Nanobody swaps against holo-(acyl carrier protein) synthase 2

Target, holo-(acyl carrier protein) synthase 2 from Enterobacteriaceae: MATHFARGILKDGHLLSVRLSSTSHNIARQLPAYRRTRYLASRALLAELLFMLYGISELPEIVTQKEGKPFFKDSHLPDFSIAYAGNIVGVALTTEGQCGLDMELLRVLRNTPQATMMEKLSIYQ

Starting nanobody, numbered sequentially: DVQLQASGGGSVQAGGSLRLSCVASQNVFSSYYSGWYRQVPGSQRERVALINSIASYYAGSVEGRFTISRDNAKNSIYLQMNNLKPEDSAVYYCRADASKVYWGQGTQVTVSS

Predicted complex (target, then binder):
């Protein structure tokens, strides 16, 4: 039982992982540069999270859908959700069912000089 | 050998903030994973937040409230804890994964309602 989060900064060359498969790199090469950065960053966070939690050394195969979020082909693996806010990428991973992650950077207001991240995690079975 | 010194614990009311610090006697925080664990008596030590060269990682129970950071120049890692809740009360231990695993001595955090 657990739900876990990872987050990082979207920068060219910043979020990289040796745990990405050649298939993932091939897919990324076919994307426009701005989508490539998001694709590789999100997959790097997933790969490192799985390694840290379960010792999985290479990112497992992910199925993409026309509608709905991506998921691991191996149904024994946890569910995950990816979100972006500004230059921040986040990943939630859960063994408690299915999840959805939303992220939003709170605007710095003139009378409230606070910059925070709003994260909303939904878990459902 | 390498020593990790944890500090910054204390007592606060719910909703309050604390900042934990962990200073290492040598550069051990840049090698692999480093971070914070916590333990309540009678329970297993649980992972709270980790950091590596790529990103920061958080347990679901603290996401959005806690932020880990690292300062390699000072051989230090930090845990900023905001919106503290009574269930956050524990002894917090820093850990560094380098040539071997190093643990700090712990710092007590107590959150009253």
């Amino acid at each position: 039982m657990a739900t876990h989060f990872a987050r990082g900064i979207l920068k060219d060359g910043h979020l990289l992982s040796v745990r990405l498969s050649s298939t993932s790199h091939n897919i990324a090469r076919q994307l426009p540069a701005y989508r490539r950065t998001r694709y590789l960053a999100s997959r790097a966070l997933l790969a490192e999270l799985l390694f840290m939690l379960y010792g999985i050394s290479e990112l497992p195969e992910i199925v993409t859908q026309k509608e709905g979020k991506p998921f691991f082909k191996d149904s024994h693996l946890p569910d995950f959700s990816i979100a972006y806010a500004g230059n921040i990428v986040g990943v939630a991973l859960t063994t408690e069912g299915q999840c959805g992650l939303d992220m939003e950077l709170l605007r710095v207001l003139r009378n409230t000089p606070q910059a925070t991240m709003m994260e909303k995690l939904s878990i459902y079975q | 050998d390498v020593q990790l010194q944890a500090s910054g614990g204390g007592s606060v009311q719910a909703g309050g903030s604390l900042r934990l610090s962990c200073v290492a006697s040598q550069n051990v925080f840049s090698s692999y994973y480093s971070g914070w664990y916590r333990q309540v008596p009678g329970s297993q030590r649980e992972r709270v937040a980790l950091i590596n060269s790529i990103a920061s990682y958080y347990a679901g129970s603290v996401e959005g409230r806690f932020t880990i950071s690292r300062d390699n120049a000072k051989n230090s890692i930090y845990l900023q804890m905001n919106n503290l809740k009574p269930e956050d009360s524990a002894v917090y231990y820093c850990r560094a994964d380098a040539s071997k695993v190093y643990w700090g001595q712990g710092t007590q955090v107590t959150v009253s309602s």

All structures and binding effects here are computed, not measured.

Q: Binder Ala55, in CDR2, grazes target Arg7, Gly8 and Leu45, while Ala59 brushes target Thr3. What do p.Ala55Trp and p.Ala59Val do?

A: Predicted binding is far stronger, and this mutant becomes the working design. Trp55 rests against target strand residue Ala6 and helix residues Leu45, Glu48, Leu49 and Met52. Val59 gains nothing, and binder Tyr33 loses its hydrogen bond to target Glu48 and its contact with Phe51. Covering a largely nonpolar patch with an indole plausibly explains the gain, though neither swap is tested alone.

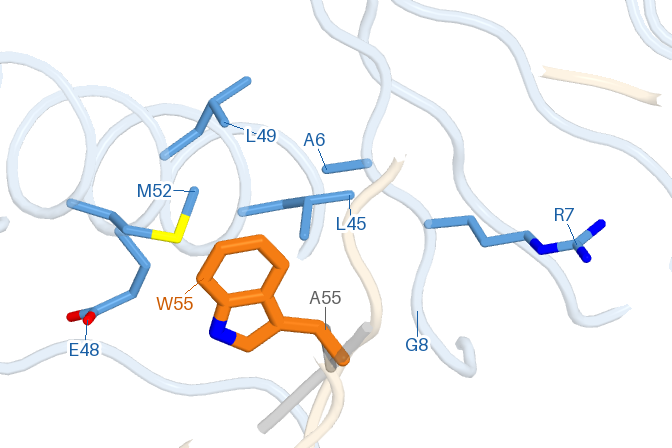
The p.Ala55Trp swap, old side chain gray and new orange, with target residues including Leu45, Leu49 and Met52 in blue. The close-ups each come from a single predicted structure, whose polar contacts are dashed; the description keeps to bonds found in a majority of the models.

Q: Binder Trp55 now covers that patch, and Tyr58 lies against target Phe5, their backbones hydrogen-bonded. What follows from p.Trp55His and p.Tyr58His?

A: The mutant ranks far lower and cannot be placed reliably. The smaller, more polar histidines probably bury less nonpolar surface.

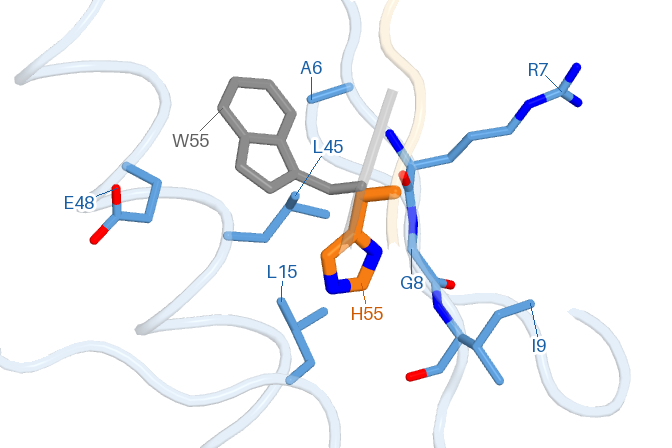
The p.Trp55His swap, overlaid on the earlier pose near target Ala6, Leu45 and Glu48.

Q: Binder Leu50 contacts target Met52, Ile54 meets target Leu15, and Tyr58 target Phe5. Tyr57 hydrogen-bonds to target His4 and leans on His4, Leu49 and Met52. How about p.Leu50Ile, p.Ile54Gln, p.Tyr57His and p.Tyr58Trp?

A: Together they are predicted to destabilize the complex greatly, leaving its geometry uncertain. Added polarity at 54 and 57 may undermine hydrophobic contact.

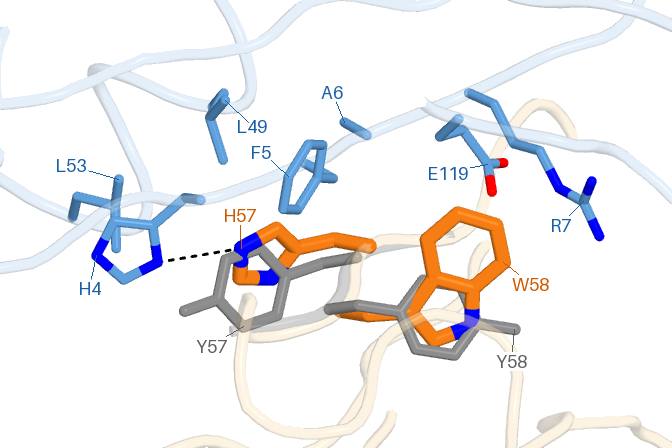
The p.Tyr57His and p.Tyr58Trp swaps near target His4, Phe5 and Leu49.

Q: Binder Ser56 shares a backbone hydrogen bond with target Arg7, while Leu50, Tyr57 and Tyr58 cover target His4, Phe5, Leu49 and Met52. What about p.Leu50Ile, p.Ser56Arg, p.Tyr57Thr and p.Tyr58Phe?

A: Predicted binding is much weaker, with no dependable arrangement. Losing the ring at 57 and putting a positive charge beside target Arg7 are both suspects.

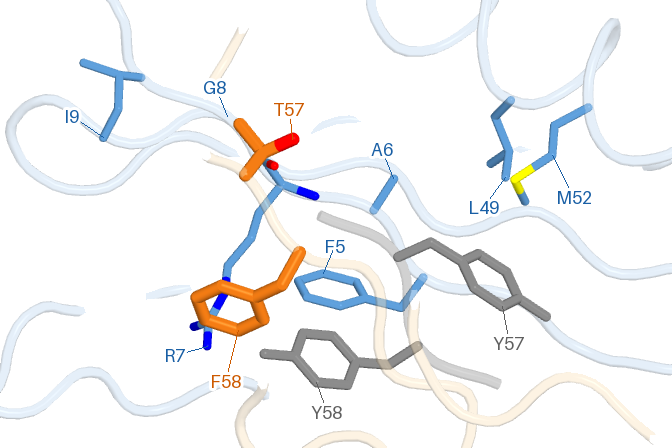
The p.Tyr57Thr and p.Tyr58Phe swaps, overlaid on the earlier pose near target Phe5, Leu49 and Met52.

Q: Binder Leu50 and Tyr57 both touch target Met52. What happens with p.Leu50Val and p.Tyr57Glu?

A: This pair ranks far lower, and its placement is unresolved. A carboxylate would likely be costly to bury among nonpolar helix residues.

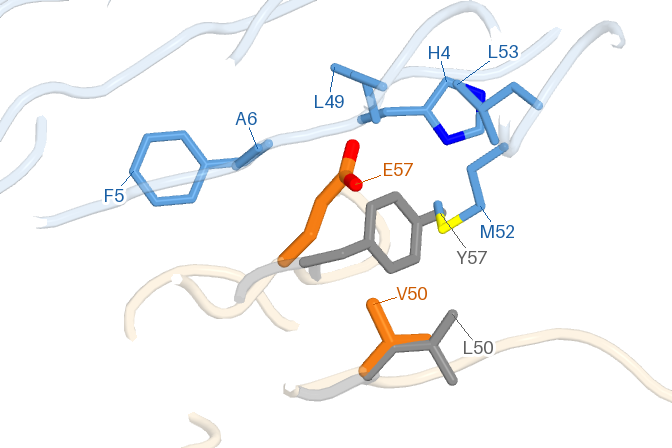
The p.Tyr57Glu and p.Leu50Val swaps, overlaid on the earlier pose near target His4, Leu49 and Met52.

Q: With binder Leu50 against target Met52 and Ile54 against target Leu15, what do p.Leu50Arg and p.Ile54Met do?

A: Predicted binding is about the same, so the working design stays. Arg50 only skims target Met52, Met54 meets target Leu16, and Tyr58 adds contact with target Arg7. Both swapped positions seem fairly tolerant.

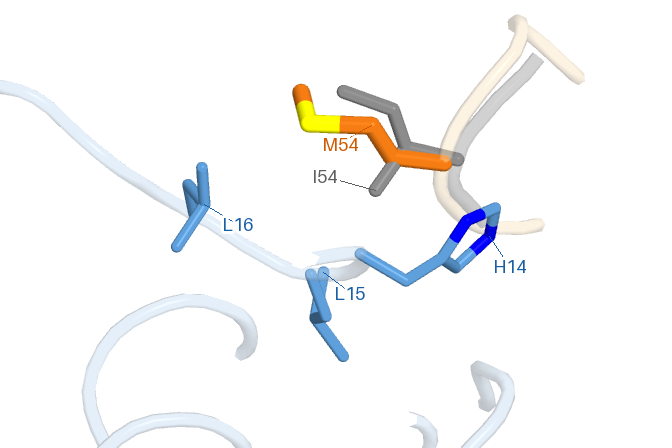
The p.Ile54Met swap near target His14, Leu15 and Leu16.

Q: Binder Ser56 and Tyr58 pair with the target backbone at Arg7 and Phe5. Where do p.Ser56Glu and p.Tyr58Phe lead?

A: They are predicted to stabilize the complex, and both are kept. The backbone bonds persist, Glu56 forms a salt bridge with target Arg7, and Phe58 still lies against target Phe5. The charge pair is the likely benefit, while the tyrosine hydroxyl appears dispensable.

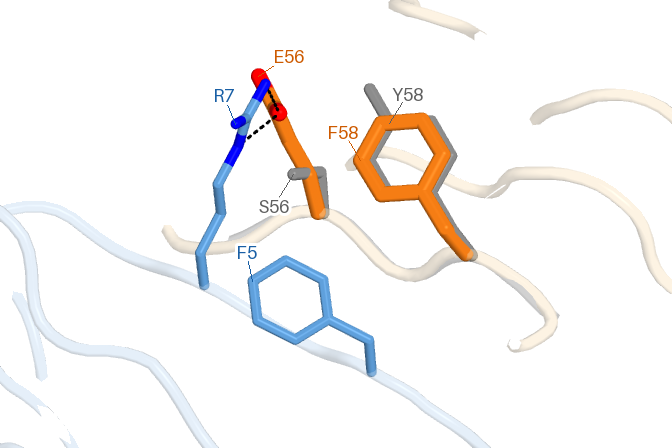
The p.Tyr58Phe and p.Ser56Glu swaps with target Phe5 and Arg7.

Q: Binder Tyr33, in CDR1, contacts target Met52, whereas Asn52 of the binder has no steady partner. What comes of p.Tyr33Gln and p.Asn52Ser?

A: The mutant ranks about level and is set aside. Gln33 hardly reaches the target, Ser52 stays unengaged, and Trp55 loses contact with target Ala6 and Leu49. The ring at 33 apparently contributes little.

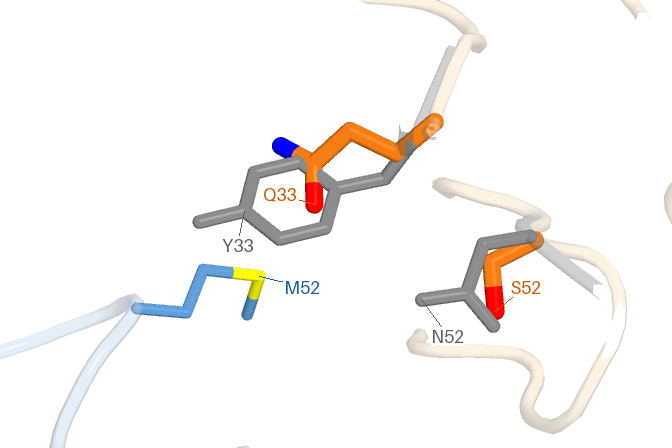
The p.Tyr33Gln and p.Asn52Ser swaps with target Met52.

Q: Binder Tyr33, Glu56 and Phe58 engage target Met52, Arg7 and Phe5 respectively, and Ser53 grazes target His14. What about p.Tyr33Asn, p.Ser53Ala, p.Glu56Asp and p.Phe58Ile?

A: Predicted binding is far weaker, and no trustworthy structure emerges. A shorter acid and a branched replacement for the ring might fit the target strand poorly.

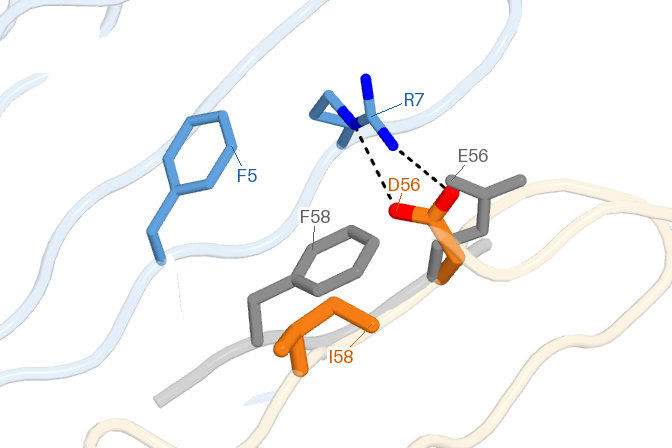
The p.Glu56Asp and p.Phe58Ile swaps with target Phe5 and Arg7.

Q: Binder Tyr33 and Trp55 touch the target helix, while Glu56 and Phe58 follow its strand. How do p.Tyr33Val, p.Trp55Asp, p.Glu56Asp and p.Phe58Glu fare?

A: They rank far lower, without a reliable binding mode. Asp55 would trade broad nonpolar contact for a negative charge near target Glu48, one of several possible penalties.

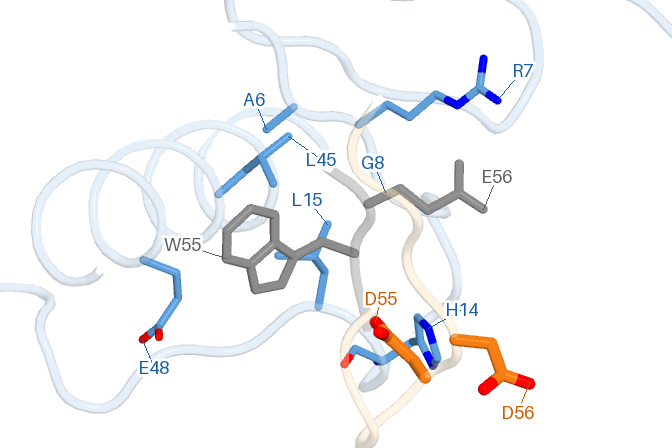
The p.Trp55Asp and p.Glu56Asp swaps, overlaid on the earlier pose near target Arg7, Leu45 and Glu48.

Q: Binder Leu50 reaches target Met52, and Tyr57 reaches target His4, Leu49 and Met52. What results from p.Leu50Tyr and p.Tyr57Gly?

A: Predicted binding is weaker. Gly57 merely brushes target Phe5 and Ala6, but Tyr50 takes over the old ring's contacts, including the hydrogen bond. Binder Tyr33 regains its bond to target Glu48, and Glu56 and Val59 add contact with target Arg7 and His4. The relocated ring seems to compensate in part.

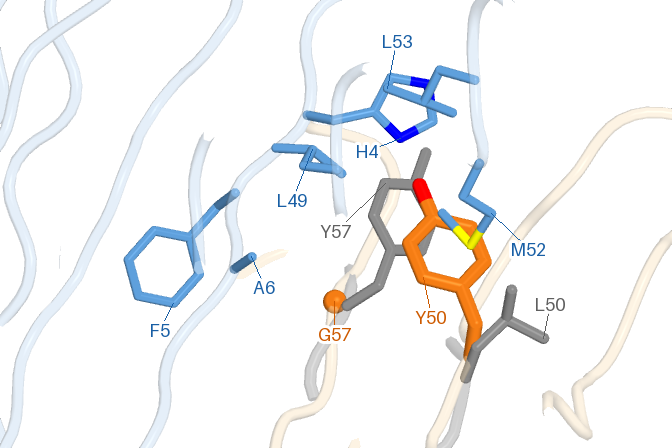
The p.Tyr57Gly and p.Leu50Tyr swaps near target His4, Leu49 and Met52.

Q: Binder Tyr33 and Leu50 contact target Met52, binder Asn52 has no lasting contact, and Val59 skims target Thr3. What about p.Tyr33Gln, p.Leu50Thr, p.Asn52Ser and p.Val59His?

A: The mutant ranks higher and becomes the working design. Gln33 and Thr50 only graze target Met52, Ser52 remains unengaged, and His59 lightly touches target Ala2 and Thr3. These contacts do not explain the gain. The swaps at 33 and 52 were neutral together earlier, which tentatively points to 50 or 59.

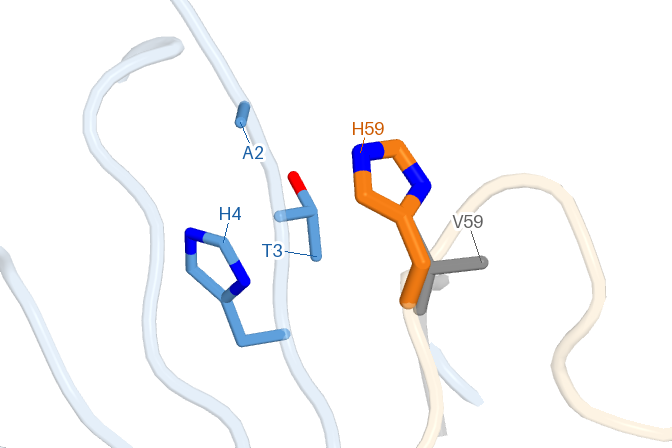
The p.Val59His swap near target Ala2, Thr3 and His4.

Q: Binder Glu56 forms its salt bridge with target Arg7, and Tyr57 now touches target Leu53 as well as His4, Leu49 and Met52. What do p.Glu56Leu and p.Tyr57Met do?

A: They are predicted to destabilize the complex severely. Leu56 keeps the backbone bond and lies along target Arg7, and Met57 fills the tyrosine's site. However, the salt bridge and the hydrogen bond to target His4 vanish, and Trp55 loses target Ala6 and Leu49. Nonpolar contact alone seems insufficient here.

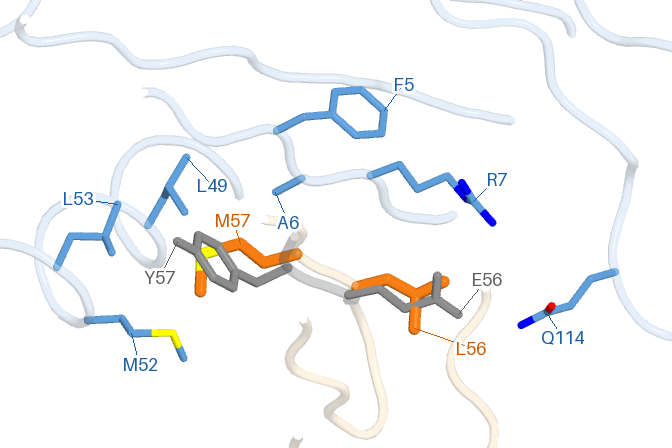
The p.Tyr57Met and p.Glu56Leu swaps near target Arg7, Leu49 and Met52.

Q: Binder Trp55 and Tyr57 span the target's strand and helix, while Thr50 brushes target Met52 and His59 target Ala2 and Thr3. What follows p.Thr50Trp, p.Trp55Tyr, p.Tyr57His and p.His59Gln?

A: Predicted binding is much weaker. Tyr55 misses target Ala6 and Leu49, and His57 keeps the hydrogen bond but loses target Leu53. Trp50 adds nothing, while Gln59 meets target Met1. The smaller rings probably leave the patch underfilled.

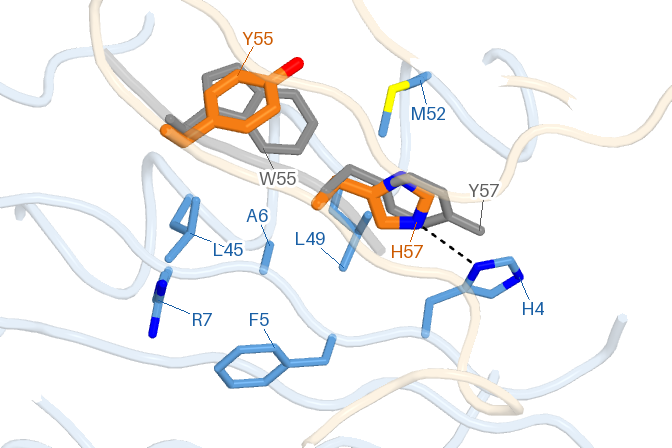
The p.Tyr57His and p.Trp55Tyr swaps near target His4, Leu45, Leu49 and Met52.

Q: Binder Gln33 skims target Met52, and Tyr57 sits between target His4 and the helix. How do p.Gln33Arg and p.Tyr57Lys compare?

A: They rank far lower, and the binder's position is uncertain. Lysine, like glutamate, probably brings a charge this mostly nonpolar site cannot accommodate.

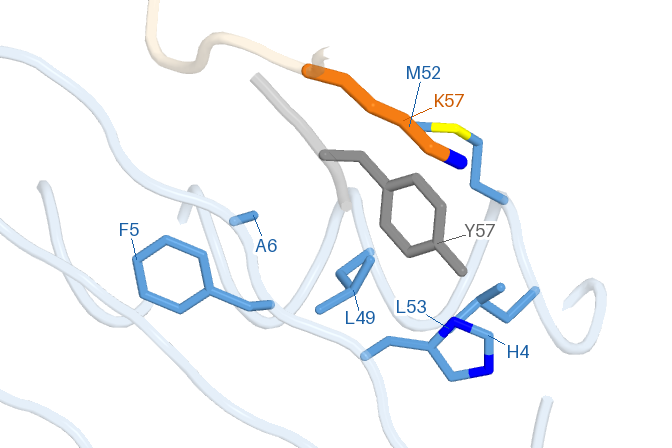
The p.Tyr57Lys swap near target His4, Leu49 and Leu53.

Q: Starting again from binder Gln33 beside target Met52 and Tyr57 bonded to target His4, what about p.Gln33Leu and p.Tyr57Trp?

A: Predicted binding is far weaker. Leu33 settles against target Met52, and Trp57 keeps the tyrosine's contacts and adds target Ala6, but Phe58 loses its side-chain contact with target Phe5. The bulkier ring may disturb its neighbor, though the contacts hardly explain so large a drop.

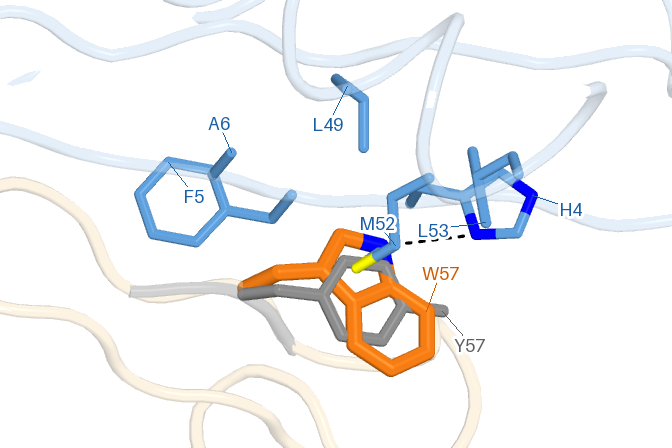
The p.Tyr57Trp swap near target His4, Phe5, Ala6 and Met52.

The best design carries p.Tyr33Gln, p.Leu50Thr, p.Asn52Ser, p.Ala55Trp, p.Ser56Glu, p.Tyr58Phe and p.Ala59His, and its predicted binding is far stronger than the starting nanobody's, with a confidently modelled interface.

Final sequence: DVQLQASGGGSVQAGGSLRLSCVASQNVFSSYQSGWYRQVPGSQRERVATISSIWEYFHGSVEGRFTISRDNAKNSIYLQMNNLKPEDSAVYYCRADASKVYWGQGTQVTVSS

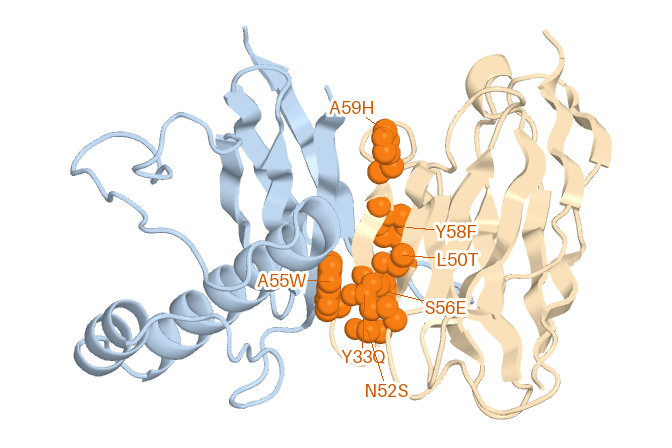
The final complex, target pale blue and binder pale orange, with changed side chains as orange spheres.

The predictions favor a binder that runs along the target's first strand, pairing the backbone at positions 56, 58 and 60 with target Arg7, Phe5 and Thr3. CDR2 positions 55 to 58 carry the interface: tryptophan at 55 for the helix patch, glutamate at 56 for target Arg7, tyrosine at 57 to combine nonpolar contact with a hydrogen bond to target His4, and phenylalanine or tyrosine at 58 for target Phe5. Binder positions 33, 50, 52 and 54 appear more forgiving.

Because the swaps come in groups, these preferences are inferences. They argue against small or charged residues at 55 and 58, against giving up the salt bridge, and especially against replacing Tyr57, since every mutant that does so ranks lower.